# Fitting a minibinder to a DUF1795 domain-containing protein

How do you cover an oily patch that is ringed with acid? That is the problem posed by our target, a DUF1795 domain-containing protein from Gemmatimonadota. Its site offers leucines and phenylalanines on a floor of strands, bordered by a helix and loops that carry glutamates.

Here is the target: MTFRDPEGRFSLQLPSGWLAEPDPEAGGVEVYHPDGAGTLHLLGFAGNPDDFLDPAEELYAFLDEQDVELQDEEVEDLELADDAELAYTEYVAETDDEEDDEPTFHIMAVATSPGTLVFASYTCPAGEEDRERGTVLSTLGSLRLGDNT

And here is the starting minibinder, 68 residues long: SERERVEKLAEEAEEEEKAVREAGIPISPLLSAVLFFLVRNPRFEDPGEAEEELRRLRIVLRRLRRRQ

Here is the predicted structure of the unmutated complex.
């Protein structure tokens, strides 16, 4: 089933049984399976179509602001349709919280095309990532941005 | 103009973000992405969409402060 952003910034193929719901706090959409391990969030941004946005550079810049250290700058590419590109990384984050120290697994991605940027973030409990990792990456690989949605 | 309104809203959102951080209130990774891609590194040439997002962002940031 195809999910289309109401504002027309992106579309993607929802995996069987997955739901898409608006996120009232940050905007964008939450994508998840009710019996699943985690949640994939997507945000779309309209931008200047004359500028080239390198998704890996944008992802690195965001991760640097968040103080996320990547081992050996491991950002991976996914091929997207048309003139869109996607870079992603995976990592486990430890918590400093004294009450709860359950680590989380993350996939963070930036996809770009002329005039459009999509930020995506998947989070689940560490150790459960194998349940949905392949499905999340396949879903991200189905993204279409901007005028190709 | 729409561009002038967007610039003013972005400045106001930065002020709210600063107040939230100075209060020691955590900002989620998703909200951090909105701040990063919309406010601190704006690349929008569609002021109408940016204006709506910035108004929402300010409301969210103000709610975070009130709940603390």

Every structure and binding outcome we discuss comes from computation, with no experiment behind it. Each variant is made from the best design so far, the current lead, and compared with it.

## Ala33Glu

We begin on the binder's second helix, where Ala33 rests against target Phe62 and Phe119. Glutamate here is expected to reduce affinity. The pose shifts, and the new side chain meets target Phe62 and Gln66. A larger, charged group probably fits poorly between aromatic rings.

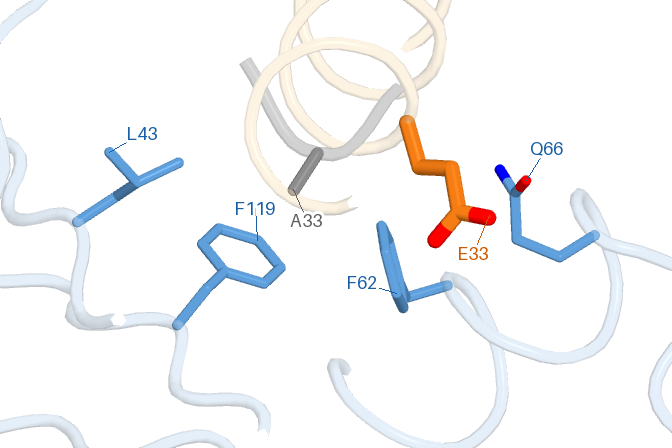
Ala33Glu, with the old side chain gray, the new one orange, and target Leu43, Phe62, Gln66 and Phe119 blue. These views use one predicted model apiece and draw its polar contacts as dashes; the discussion ignores those that don't recur across predictions.

## Arg43Asp

Binder Arg43, in a loop, touches target Leu53 and forms a salt bridge with Glu58. Reversing its charge is expected to enhance affinity, and this becomes the current lead. Aspartate only grazes target Asp51, while binder Leu31, Phe37 and Leu38 gain contacts. That packing may help, but the contacts do not explain why giving up a salt bridge pays.

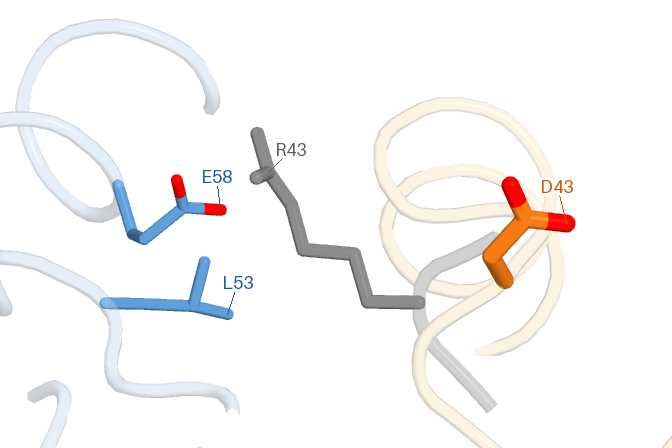
Arg43Asp beside target Leu53 and Glu58.

## Leu31Ile + Phe44Tyr

Binder Leu31 touches target Ala26, while the loop residue Phe44 nestles among target Phe45, Leu53, Leu117 and their neighbors. Together, these edits are expected to reduce affinity. Isoleucine hardly reaches Ala26, and the backbone hydrogen bond from binder position 44 moves from target Asn48 to Ala46. Either disturbance could be responsible.

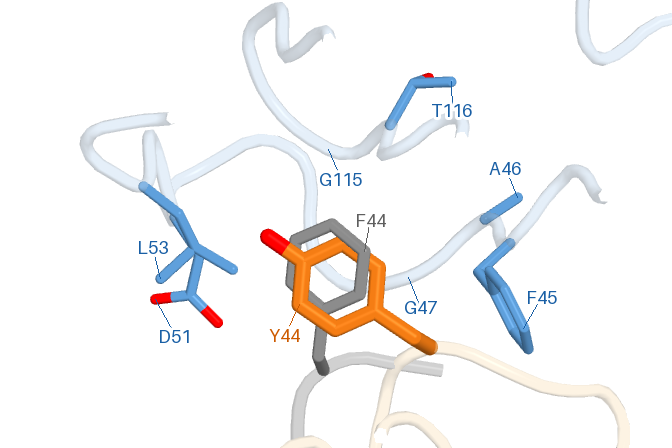
Phe44Tyr among target Phe45, Ala46, Gly47 and Leu53.

## Phe37Leu + Glu45His

On the binder's second helix, Phe37 spans target Phe45, Glu58, Phe62, Leu117 and Phe119; the binder's loop residue Glu45 skims the surface near target Phe45. Predicted affinity stays about the same, so the current lead stands. Leucine retains target Phe45 and Phe119, and histidine settles against Phe45, possibly offsetting the lost packing.

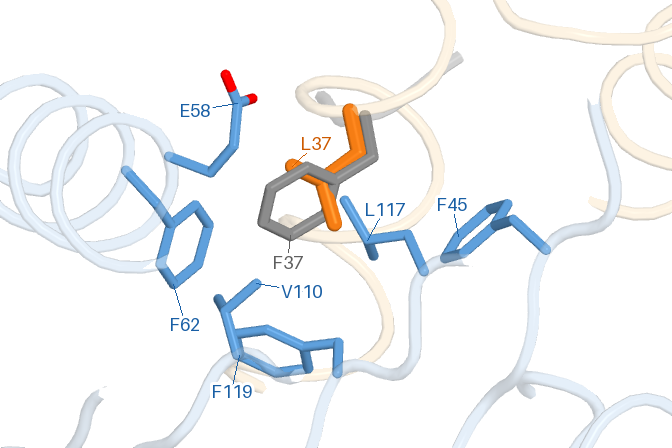
Phe37Leu with target Phe45, Phe62, Leu117 and Phe119.

## Pro29Asp + Val60Leu

Binder Pro29, on the second helix, contacts target Met108, and Val60, on the third, contacts target Glu25. We expect this pair to reduce affinity. Leucine still meets Glu25, but aspartate makes only glancing contacts, so trading proline's nonpolar ring for a charge is the likelier cause.

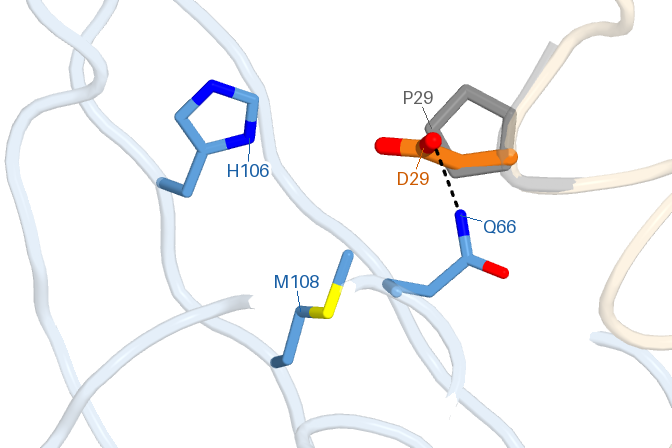
Pro29Asp near target Gln66, His106 and Met108.

## Leu30Met + Glu45Leu

Leu30, on the binder's second helix, lies against target Ala26, His41 and Leu43, while binder Glu45 is scarcely engaged. This variant is expected to enhance affinity, and both edits are carried forward. Methionine leaves Ala26 and adds target Leu42, Phe119 and Ala120; the new leucine leans on target Phe45. Both plausibly improve coverage of the oily strands, though we cannot divide the credit.

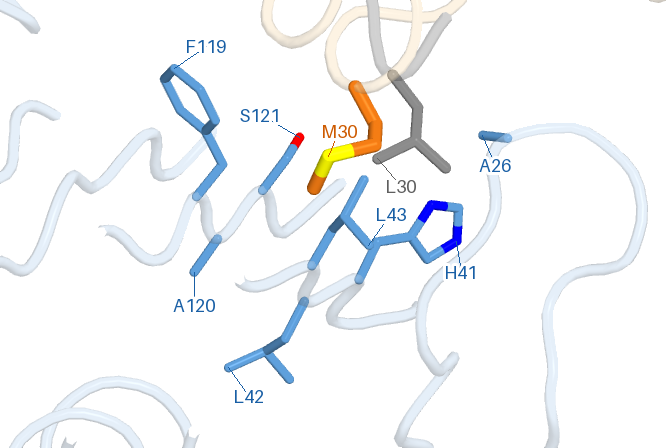
Leu30Met with target His41, Leu42, Leu43, Phe119 and Ala120.

## Phe36Met + Asn41Val

Binder Phe36 covers Ala61, Phe62 and Glu65 on the target's helix, and Asn41, in the binder's loop, hydrogen-bonds to target Glu58. Replacing both is expected to reduce affinity sharply. Methionine loses Glu65, and valine's side chain cannot form the hydrogen bond. Depriving a carboxylate of its partner may be part of the cost.

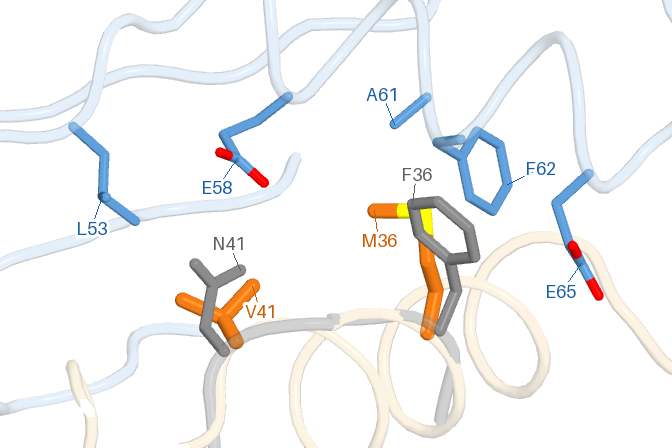
Phe36Met + Asn41Val beside target Glu58, Ala61, Phe62 and Glu65.

## Asn41His

Now only binder Asn41, that partner of target Glu58, changes. Histidine leaves expected affinity essentially unchanged and is not adopted. It preserves the hydrogen bond and rests against target Leu53 and Glu58, suggesting that it can do asparagine's job.

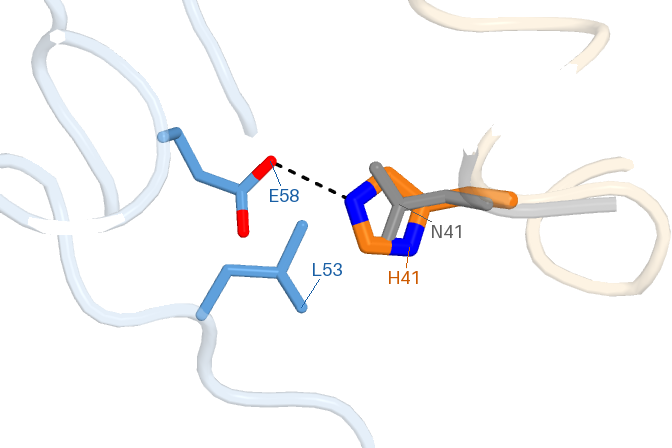
Asn41His with target Leu53 and Glu58.

## Glu17Lys

Glu17, on the binder's first helix, has no stable contact with the target. With lysine, we expect much the same affinity, and the current lead stays. A salt bridge does form with target Glu65, but such a pairing may only just repay the cost of displacing water.

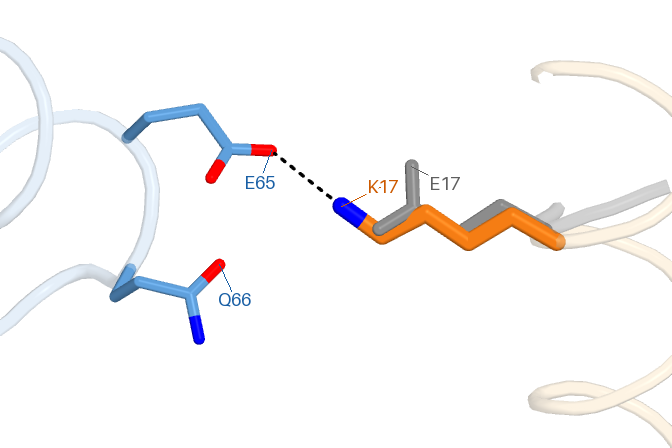
Glu17Lys near target Glu65 and Gln66.

## Arg56Ile

From the binder's third helix, Arg56 hydrogen-bonds to the backbone of target Glu25 and Ala26. The edit makes no appreciable difference to predicted affinity and is left behind. Isoleucine merely brushes Glu25, so those bonds seem to contribute little on balance.

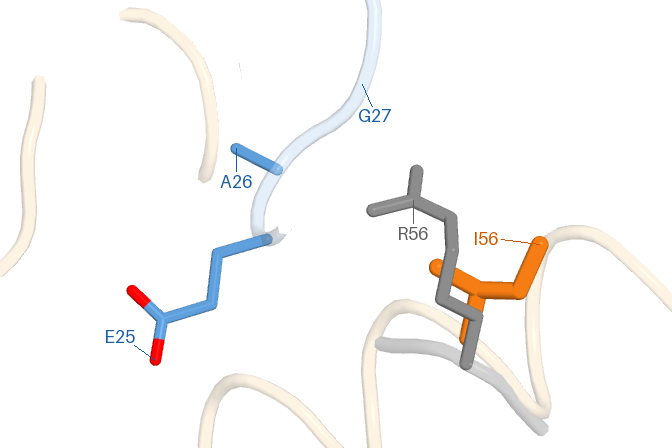
Arg56Ile beside target Glu25, Ala26 and Gly27.

## Phe37Ile

In the current lead, binder Phe37 touches target Phe45, Leu53, Leu117 and Phe119. Isoleucine is expected to reduce affinity. Of those partners it keeps only Phe45. Its short, branched shape probably fills this hollow less well, although leucine was tolerated in an earlier paired edit.

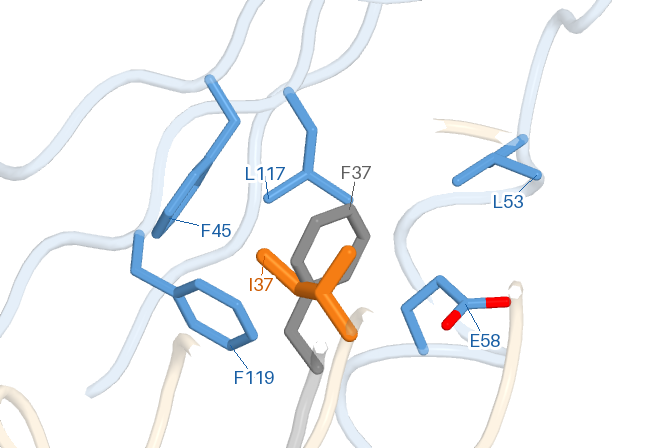
Phe37Ile among target Phe45, Leu53, Leu117 and Phe119.

## Phe37Ile + Asn41Tyr

Take the same edit in that hollow, and also replace binder Asn41, which bonds to target Glu58. The pair is expected to reduce affinity greatly. Isoleucine now reaches target Phe45, Leu117 and Phe119, and tyrosine keeps the hydrogen bond, but binder Arg40 loses packing against target Glu58 and Ala61. Since isoleucine alone costs less, tyrosine appears to add harm here, perhaps by crowding its neighbor.

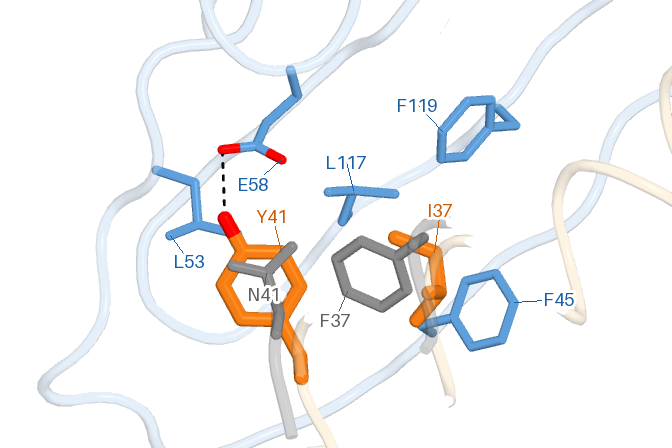
Phe37Ile + Asn41Tyr with target Phe45, Leu53, Glu58, Leu117 and Phe119.

## Ser32Lys + Phe37Asp

On the binder's second helix, Ser32 touches target Phe62, while Phe37 occupies its nonpolar hollow. Here the prediction is a large reduction in affinity. Lysine gains a hydrogen bond to target Gln66, but aspartate sits against target Leu117 and Phe119, close to Glu58. Burying one negative charge beside another is the probable problem.

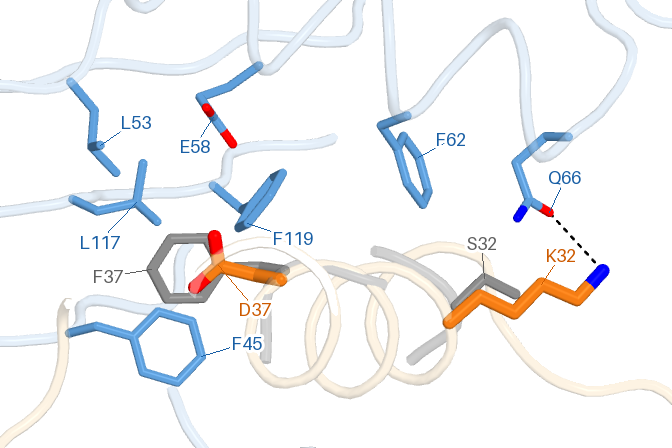
Ser32Lys + Phe37Asp with target Glu58, Phe62, Gln66, Leu117 and Phe119.

## Ser32Gln + Val60Ala

Binder Ser32 and Val60 contact target Phe62 and Glu25, respectively. Expected affinity holds roughly steady, and neither edit is kept. Glutamine adds a hydrogen bond to target Gln66, while alanine almost lets go of Glu25. The effects may cancel, or both may be small.

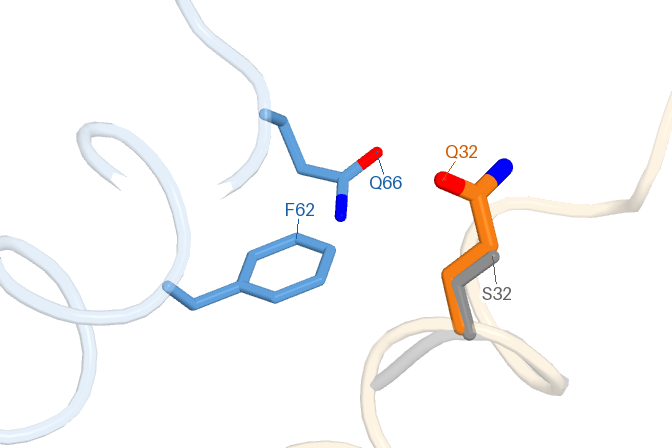
Ser32Gln beside target Phe62 and Gln66.

## Arg40Trp

Arg40 ends the binder's second helix, touching target Ala61 and forming a salt bridge with Glu58. We expect tryptophan to reduce affinity. It keeps only Ala61, and this acidic rim probably suits a flexible cation better than a bulky, neutral ring.

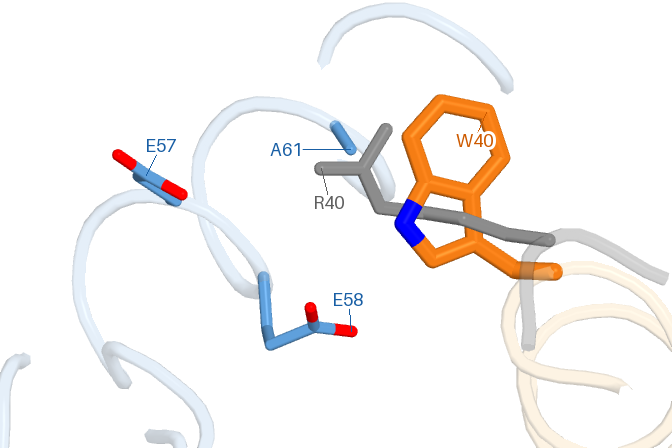
Arg40Trp near target Glu57, Glu58 and Ala61.

## Phe36Val + Glu49Asp

Binder Phe36 lies across target Ala61, Phe62 and Glu65, while Glu49, on the binder's third helix, just brushes target Ala46. These edits are expected to enhance affinity, and both enter the current lead. Valine retains Ala61 and Glu65; aspartate has no lasting contact. Binder Pro29 now reaches target Phe62, binder Val34 reaches target Phe119, and binder Ser32 hydrogen-bonds to target Gln66. Perhaps the smaller valine lets the helix settle differently, but its effect is not isolated.

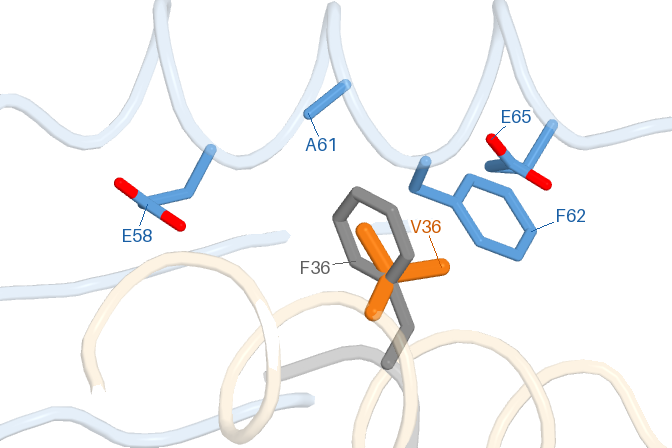
Phe36Val with target Glu58, Ala61, Phe62 and Glu65.

## Ser32Asn + Val36Phe

Binder Ser32 now bonds to target Gln66, and binder Val36 meets target Ala61 and Glu65. Changing both is expected to reduce affinity substantially. Asparagine keeps the bond, and both new side chains press on target Phe62, while binder Pro29 and Val34 lose their recently gained contacts. This fits crowding around Phe62, to which either edit could contribute.

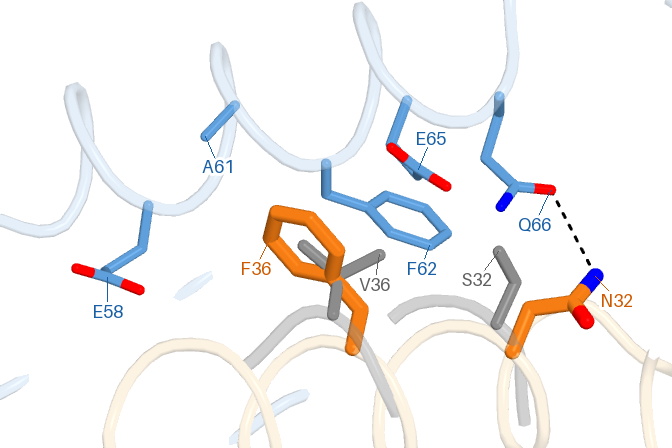
Ser32Asn + Val36Phe with target Ala61, Phe62, Glu65 and Gln66.

## Leu30Met + Phe36Val + Arg43Asp + Glu45Leu + Glu49Asp

The best design overall carries these five edits. Its interface is confidently modelled, and its predicted affinity is far above that of the starting design.

Here is its sequence: SERERVEKLAEEAEEEEKAVREAGIPISPMLSAVLVFLVRNPDFLDPGDAEEELRRLRIVLRRLRRRQ

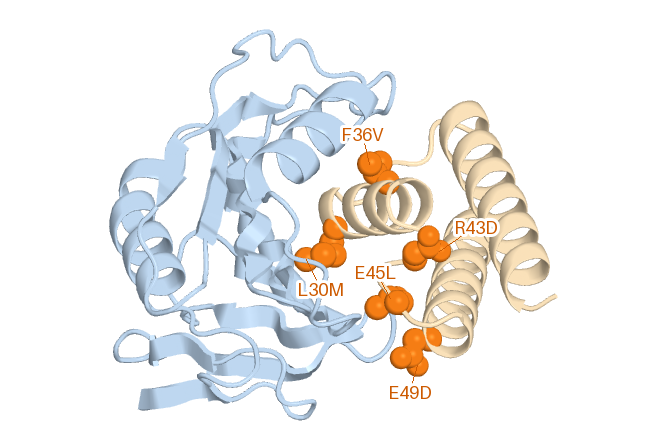
The final complex, with the target pale blue, the binder pale orange, and side chains that differ from the start as orange spheres.

So what does this target want? The predictions favor a nonpolar helix face over its strands: binder Met30 reaching target Leu43 and Phe119, a small Ala33 against the aromatic rings, Val34 alongside, and a large hydrophobic residue such as Phe37 in the hollow. The binder's loop extends that cover with Phe44 and Leu45.

At the rim, they favor binder Arg40 and a modest hydrogen-bond donor, asparagine or histidine, at position 41, both facing target Glu58. Compact residues at binder positions 32 and 36 do best together, and aspartate outperforms arginine at 43 for reasons that remain unclear.

They disfavor acids on the binder's nonpolar face, isoleucine at 37, tryptophan at 40, and apparently too much bulk around target Phe62. And although the target is acidic, an extra salt bridge at the edge does not by itself bring a predicted gain.